The target, an acetyltransferase from Alphaproteobacteria: MQDCFRRAGRQSHIADLVISVHDDFAGRGVGTYILAALIDTADNWHDIRRIELNVFTDNLPAIRLYEKFGFELEGTLRNDAYRDGKYVDAHVMARLR

The starting design, a 77-residue minibinder: SKKKFEMNLELNLPSKDSEGKETPVRIRAGVKITKDDDKETKSLSLSFEIEGKTDAVDKVIEPFEEFRKKVEEEFNQ

Computed backbone of the complex, before any changes:
């Protein structure tokens, strides 16, 4: 077993996706190409049935992008991070095969 | 004006070696685009890093090249 609570055999079908975005352009499609390549990699990876990510609840453009790729809301973590002098919530989203 | 798009992604994939030991694969990819309208200049930076067994690296390189070409086409429009 891993000492950092890595995914064990019962969770070996799950990929984690971590994303950070800074976007002054709004509405550009560039993010779709890199995200598509990584999702395609995960889809072709042996035994992956679930990709999961977290996204701050106020990041509506990112949420819309993830929904475009089939991610769905599964839950909301309260006070998940501290940013700009306040605590912010994060959605847990997942894409299933 | 000067604008930036920067996106960094990390995909963590579970994997096991021939002895059944967990050997996760980590793929990091990044794109950064800047435009400076006052100077009429722009830049594109792409990064790609994979950590894992050697054969996993080979599996990812070819799809990344196709993705790279697509991003470059969008950048030049």
């Amino acid at each position: 077993m891993q000492d950092c609570f890595r995914r064990a055999g019962r969770q070996s079908h799950i990929a984690d996706l971590v994303i950070s975005v800074h976007d002054d352009f709004a509405g550009r499609g560039v993010g779709t190409y890199i995200l598509a390549a990584l999702i395609d990699t995960a889809d072709n990876w042996h035994d992956i049935r679930r990709i999961e990510l977290n996204v701050f609840t106020d990041n509506l453009p990112a949420i819309r992008l993830y929904e475009k790729f089939g991610f769905e809301l599964e839950g909301t973590l309260r006070n998940d991070a501290y940013r700009d002098g306040k605590y912010v919530d994060a959605h847990v989203m997942a894409r299933l095969r | 004006s000067k604008k930036k798009f920067e996106m960094n992604l990390e995909l963590n994939l579970p994997s096991k070696d021939s002895e059944g030991k967990e050997t996760p694969v980590r793929i990091r990819a990044g794109v950064k685009i800047t435009k400076d309208d006052d100077k009429e200049t722009k830049s594109l930076s792409l990064s790609f890093e994979i950590e894992g067994k050697t054969d996993a690296v080979d599996k990812v390189i070819e799809p990344f090249e196709e993705f790279r070409k697509k991003v470059e086409e969008e950048f030049n429009q």

The site on the target consists of a strand from Ile14 to Asp23, a loop carrying Asp24 and Phe25, and a largely hydrophobic helical face from Val30 to Trp45. The binder's first strand lies along the target strand, making backbone hydrogen bonds through binder positions 4, 6, 8, 10 and 12. The side chains between them pack against the target, as do parts of the binder's second strand and helix.

All structures and outcomes here are computed, and none is measured in an assay. Each mutant is compared with the template, the best design so far, beginning with the starting design.

Mutant 1. Are Leu9Ala, Leu13Phe and Ala29Tyr bad news for binding?

Prediction: No, good news: modelled binding rises. Binder Ala29 touches only target Ile34, whereas tyrosine also reaches Ala37 and Leu38. Binder Leu9 packs against five target residues, including Ile34 and Leu38, but alanine only grazes that patch, so it may be making room for the tyrosine. At binder position 13, phenylalanine keeps target Trp45 and trades Ala42 for Ala15 and Ile48. No mutation can be credited alone, and all three enter the template.

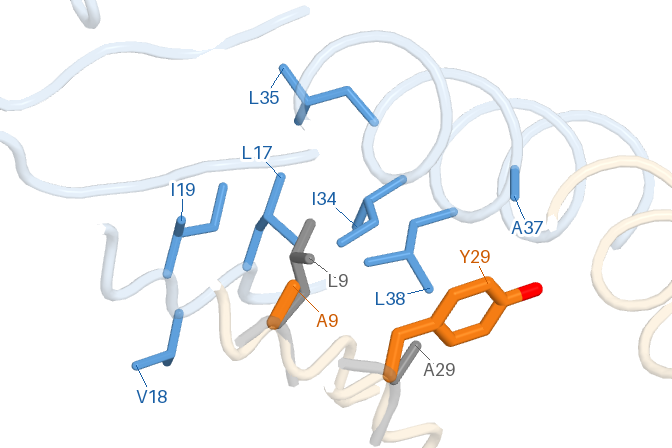
Leu9Ala and Ala29Tyr near target Ile19, Ile34, Ala37 and Leu38, with old side chains gray, new ones orange and target residues blue. Throughout, dashed lines are the polar contacts of just the one model drawn; the discussion ignores those that don't recur across predictions.

Mutant 2. Before Leu11Pro, Val25Ile and Val31Ile go on the order sheet, do they hurt binding?

Prediction: Yes, computed binding suffers badly. In the template, binder Leu11 sits among target Ala15, Leu17, Leu38, Thr41 and Ala42. The mutant cannot be placed reliably, so its contacts are unknown. Proline is the likeliest cause, since it disrupts strands and cannot reach as far as leucine, while the two valine mutations are conservative. The template stays.

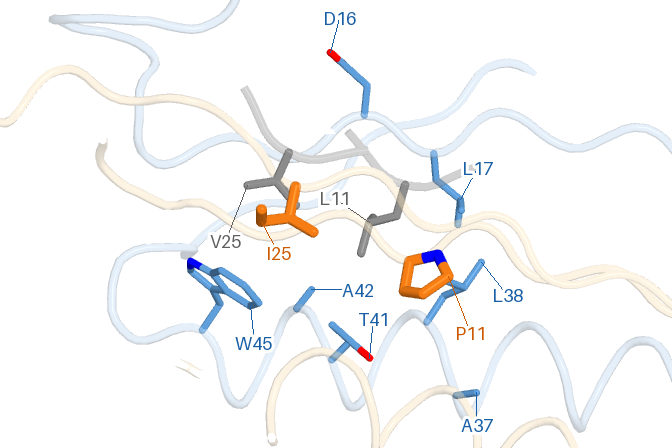
Leu11Pro and Val25Ile laid onto the template's pose, near target Leu17, Leu38, Ala42 and Trp45.

Mutant 3. In what direction, if any, do Asn8Tyr, Leu11Arg and Val71Phe move binding?

Prediction: Steeply downward. The binder adopts a different pose, in which its positions 8 and 11 have no lasting contact and the backbone bond to target Ser20 is gone. Binder position 71 moves from near target Val30 and Tyr33 to Thr41 and Trp45. A charged arginine probably cannot occupy the leucine's hydrophobic pocket, though it is not tested alone. The template is unchanged.

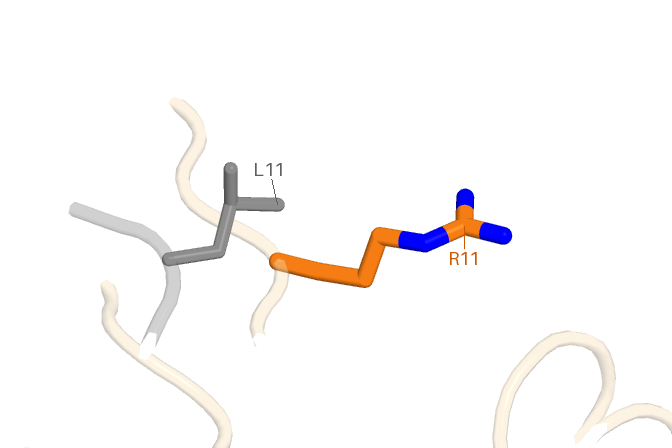
Leu11Arg, with the old binder laid onto the new pose.

Mutant 4. Would Glu10Asp, Glu22Lys and Phe67Val be a gain or a loss for binding?

Prediction: Neither one. Binder position 10 keeps its bond to target Val18, which uses only backbone atoms. Binder position 22 exchanges target Ala8 and Gly9 for a hydrogen bond to Ser12. Valine at binder position 67 keeps target Ile34 but loses Tyr33. These changes may be minor or may offset one another, and none is carried forward.

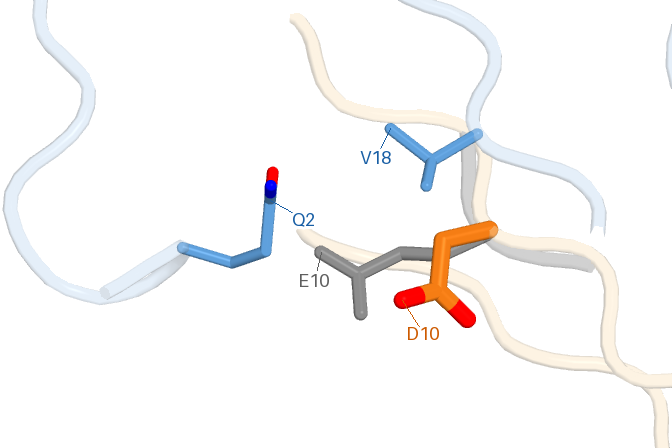
Glu10Asp beside target Gln2 and Val18.

Mutant 5. Is binding preserved, improved or reduced following Thr41Glu, Pro63Ile and Arg68Lys?

Prediction: Greatly improved. Binder Pro63 touches only target Ala37, while isoleucine extends to Asp40 and Thr41. Binder positions 41 and 68 make no stable contact before or after, so the isoleucine, which is larger and more at home within a helix, is the plausible but unproven cause. Elsewhere, binder Phe13 shifts from target Trp45 to His46, which also gains a hydrogen bond from binder Thr54. This mutant becomes the template.

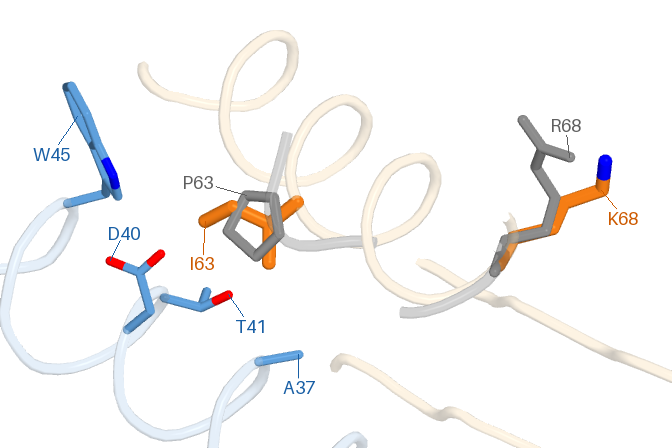
Pro63Ile and Arg68Lys, with target Ala37, Asp40, Thr41 and Trp45.

Mutant 6. What is the verdict on Glu10Ala, Lys16Leu and Glu51Ile: tighter, looser or the same binding?

Prediction: About the same. Alanine at binder position 10 retains the backbone bond to target Val18, and binder positions 16 and 51 do not engage the target in either form. The added hydrophobic side chains seem to have nothing on the target to cover. The template stands.

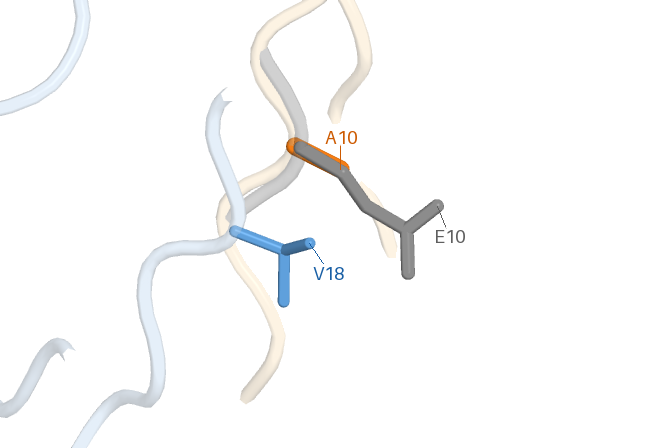
Glu10Ala beside target Val18.

Mutant 7. Do Tyr29Phe, Lys59Glu and Glu74Lys spell bad news for binding?

Prediction: Yes, modelled binding suffers. Each position keeps its target partners: Ile34, Ala37 and Leu38 for binder 29, Trp45 for binder 59, and Tyr33 for binder 74. Binder Leu11 loses target Leu38 while binder Ala9 gains target Ile34. These small shifts do not clearly explain the drop, and the mutations are left behind.

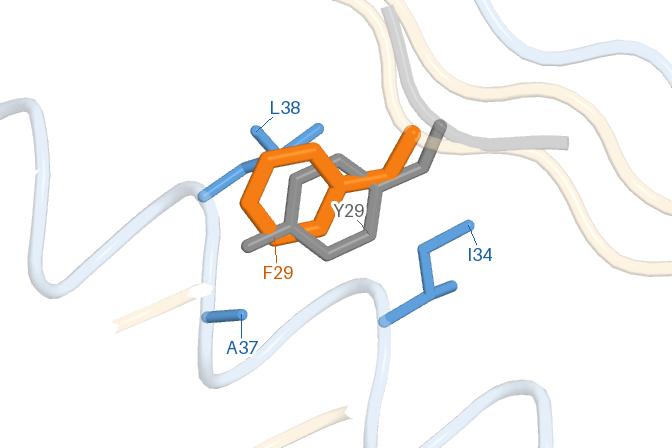
Tyr29Phe against target Ile34, Ala37 and Leu38.

Mutant 8. Before we order Glu22Leu, Val71Lys and Glu74Trp, do they hurt binding?

Prediction: Yes, binding is expected to suffer heavily. Tryptophan at binder position 74 adds target Val30 to Tyr33, but binder Leu22 cannot make the glutamate's hydrogen bond to target Gly9 and rests on Ser12. Binder Lys71 loses the valine's faint touch on target Val30 and Tyr33. The bond from binder Thr54 to target His46 also goes, as does binder Ile63's contact with target Asp40, suggesting a wider disturbance. The template stays.

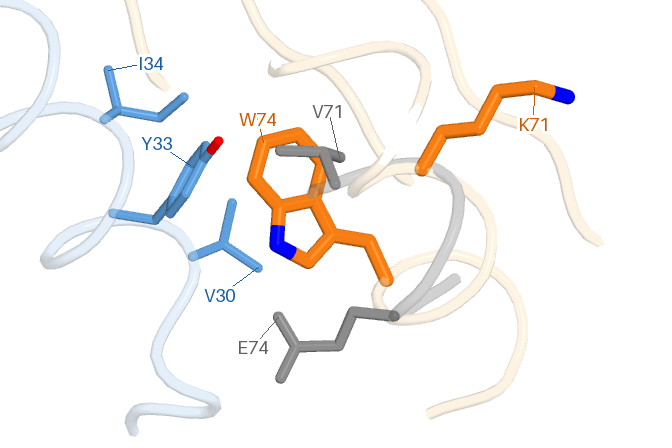
Glu74Trp and Val71Lys near target Val30, Tyr33 and Ile34.

Mutant 9. Which way, if any, do Lys3Val, Phe5Thr and Asn8His move binding?

Prediction: Sharply downward. Binder Phe5 lies against target Asp23, Phe25 and Val30, whereas threonine offers only a hydrogen bond to Asp23. Binder Val3 loses the lysine's packing on target Asp24 and Phe25, while binder His8 keeps the backbone bond to target Ser20. Uncovering the target's Phe25 loop probably costs more than the new polar bond returns. Nothing is carried forward.

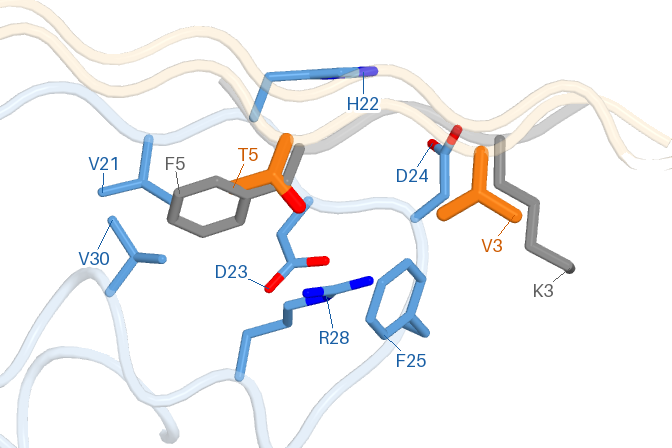
Phe5Thr and Lys3Val near target Asp23, Asp24, Phe25 and Val30.

Mutant 10. Are Glu10Leu, Phe13Glu and Lys70Leu a gain or a loss for binding?

Prediction: A large loss. In the template, binder Phe13 nestles among target Ala15, His46 and Ile48, and binder Lys70 lies on target Tyr33. No trustworthy pose emerges for the mutant. Putting a carboxylate in the phenyl ring's mostly nonpolar niche is a likely cause, although the other mutations may contribute. The template holds.

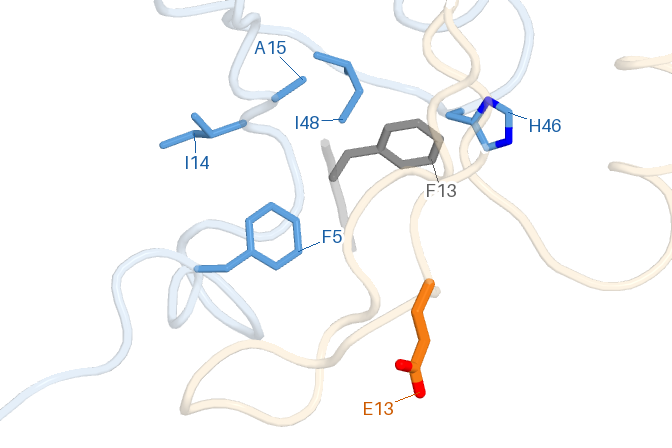
Phe13Glu laid onto the template's pose, near target Ala15, His46 and Ile48.

Mutant 11. Following Lys32Asn, Lys35Glu and Lys39Val, is binding preserved, improved or reduced?

Prediction: Reduced. Binder position 35 keeps target Phe25 and turns a like-charge encounter with target Arg28 into a salt bridge, while binder positions 32 and 39 remain off the interface. The local contacts therefore do not explain the decline. It may arise farther away, where binder Phe13 and Thr54 lose target His46 and binder Lys59 loses target Trp45. The template is retained.

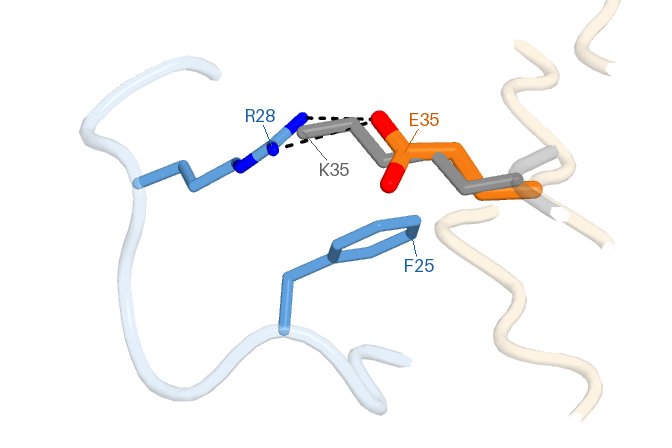
Lys35Glu beside target Phe25 and Arg28.

Mutant 12. Tighter, looser or the same: what is the verdict on Pro14Ile, Arg26Lys and Glu74Arg?

Prediction: Tighter. Binder Pro14 touches target Ser12, and isoleucine, a good strand former, adds target Arg7. Arginine at binder position 74 keeps target Tyr33 and hydrogen bonds to the backbone of target Arg28, despite their like charges. Binder position 26 has no steady partner either way. One or both new contacts could account for the gain, and all three mutations join the template.

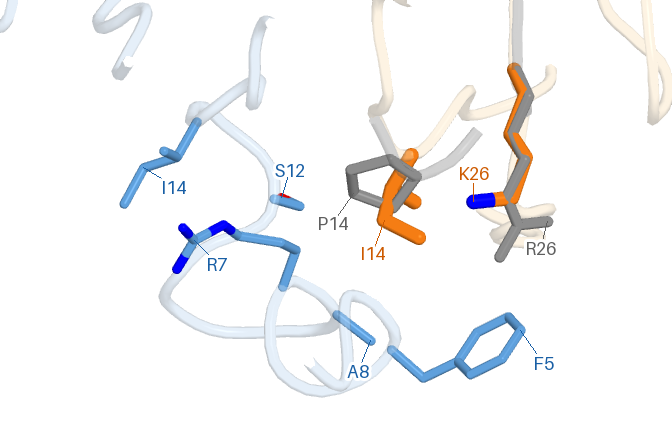
Pro14Ile and Arg26Lys, with target Arg7, Ala8, Ser12 and Ile14.

Mutant 13. Frankly, are Lys4Arg, Glu6Leu and Glu10Arg bad news for binding?

Prediction: Yes, computed binding suffers severely. The three positions keep their backbone bonds to target Asp24, His22 and Val18, so their own contacts offer no explanation. Elsewhere, binder Phe13 and Thr54 lose target His46, and binder Tyr29 loses target Ile34. The strand also becomes more positive, which may matter. The template stays.

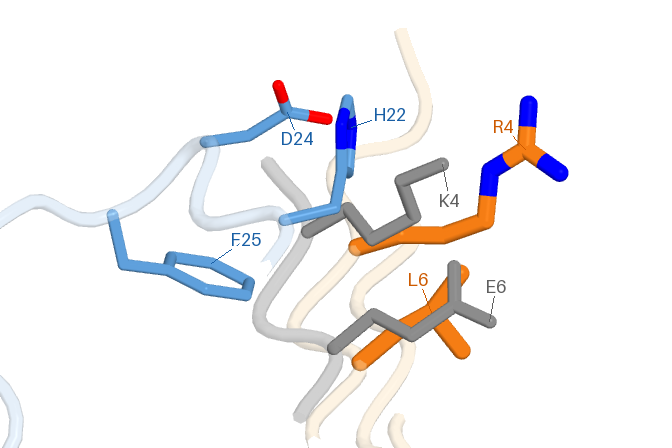
Lys4Arg and Glu6Leu near target His22, Asp24 and Phe25.

Mutant 14. Before Glu10Ile, Phe67Val and Lys70Thr are ordered, do they hurt binding?

Prediction: Yes, modelled binding suffers greatly. Binder Phe67 covers target Tyr33 and Ile34, but valine here touches only Ala37. Binder Thr70 still meets target Tyr33, and binder Ile10 keeps its backbone bond. Phe67Val also appears in the neutral mutant 4, so it is not always damaging. Shortening binder positions 67 and 70 together may leave too little against the target helix. The template is unchanged.

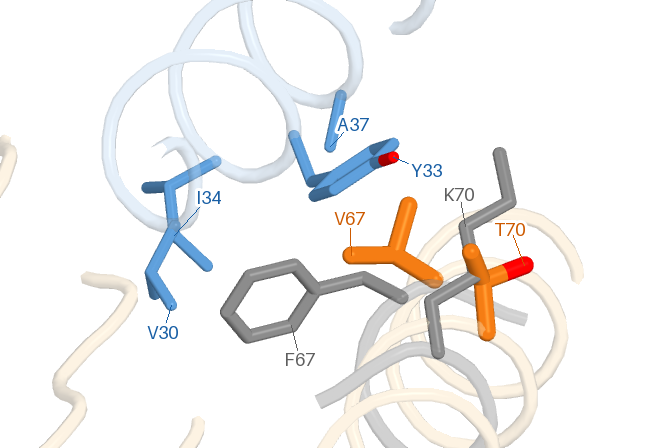
Phe67Val and Lys70Thr near target Val30, Tyr33, Ile34 and Ala37.

Mutant 15. In what direction, if any, would Lys3Phe, Lys4Tyr and Lys59Trp move binding?

Prediction: Far downward. Tryptophan at binder position 59 adds target Thr41 and Asn44 to Trp45. However, binder position 3 loses target Asp24, and binder position 4 loses target His22 and a hydrogen bond to Asp24. Binder Leu11 also loses target Leu38, and binder Phe13 loses target His46. The bulky rings may unsettle the existing fit, and none is kept.

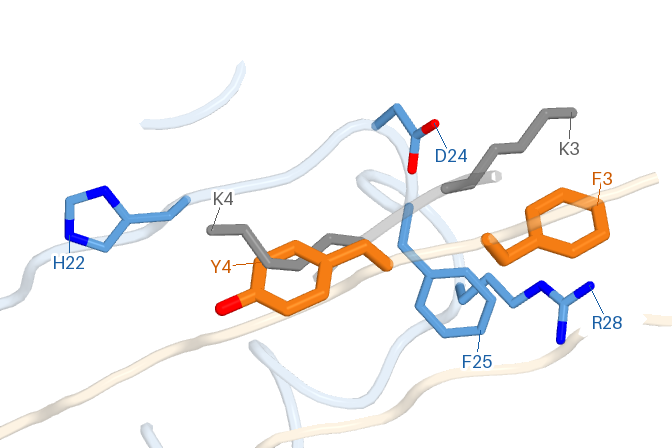
Lys4Tyr and Lys3Phe near target His22, Asp24, Phe25 and Arg28.

Mutant 16. Would Asn12Leu, Thr54Asn and Lys59Leu bring a gain or a loss in binding?

Prediction: A heavy loss. Binder Leu12 keeps the backbone bond to target Asp16 and trades packing on target Cys4 for Phe5, Asp16 and Val18. Binder Asn54 lacks the threonine's hydrogen bond to target His46, and binder position 59 slips from target Trp45 to Asn44. Losses around this end of the target helix plausibly outweigh the new packing. The template stands.

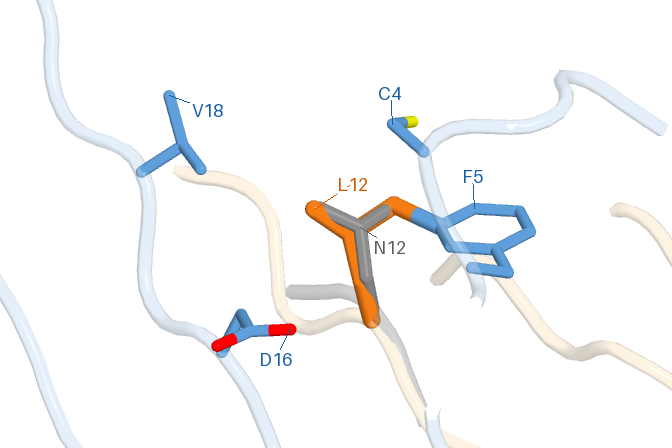
Asn12Leu near target Cys4, Phe5, Asp16 and Val18.

The best design overall is mutant 12, predicted to bind far better than the starting design. It carries Leu9Ala, Leu13Phe, Pro14Ile, Arg26Lys, Ala29Tyr, Thr41Glu, Pro63Ile, Arg68Lys and Glu74Arg.

Its sequence: SKKKFEMNAELNFISKDSEGKETPVKIRYGVKITKDDDKEEKSLSLSFEIEGKTDAVDKVIEIFEEFKKKVEERFNQ

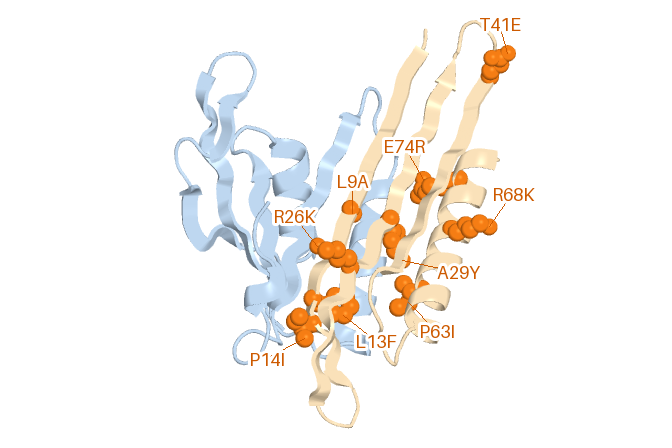
The final complex, with the target pale blue, the binder pale orange and side chains that differ from the start as orange spheres.

Because the mutations come in groups, the preferences of single positions are inferences. The predictions favor a binder strand whose positions 4, 6, 8, 10 and 12 pair with the target backbone from Asp24 to Asp16. Large hydrophobic side chains anchor it: binder Phe5 by target Phe25 and Val30, binder Leu11 by target Leu38 and Ala42, and binder Phe13 by target His46 and Ile48. Binder Met7 also packs here but is never varied.

Against the target helix, they favor binder Tyr29 with a small Ala9, a branched Ile63, and enough bulk at binder positions 67 and 70 to cover target Tyr33 and Ile34. At the edges, they favor binder Ile14, Arg74, the lysines at 3, 4 and 59, and a Thr54 that hydrogen bonds to target His46. Contact with His46 is lost in many of the poorer mutants.

The predictions argue against proline or charge at the hydrophobic anchors, a small polar residue at binder position 5, and several bulky rings in place of the edge lysines. Binder position 10 tolerates aspartate or alanine, while leucine, isoleucine and arginine there appear only in much poorer mutants. Overall, they favor designs that add contacts while keeping the strand pairing and its anchors in place.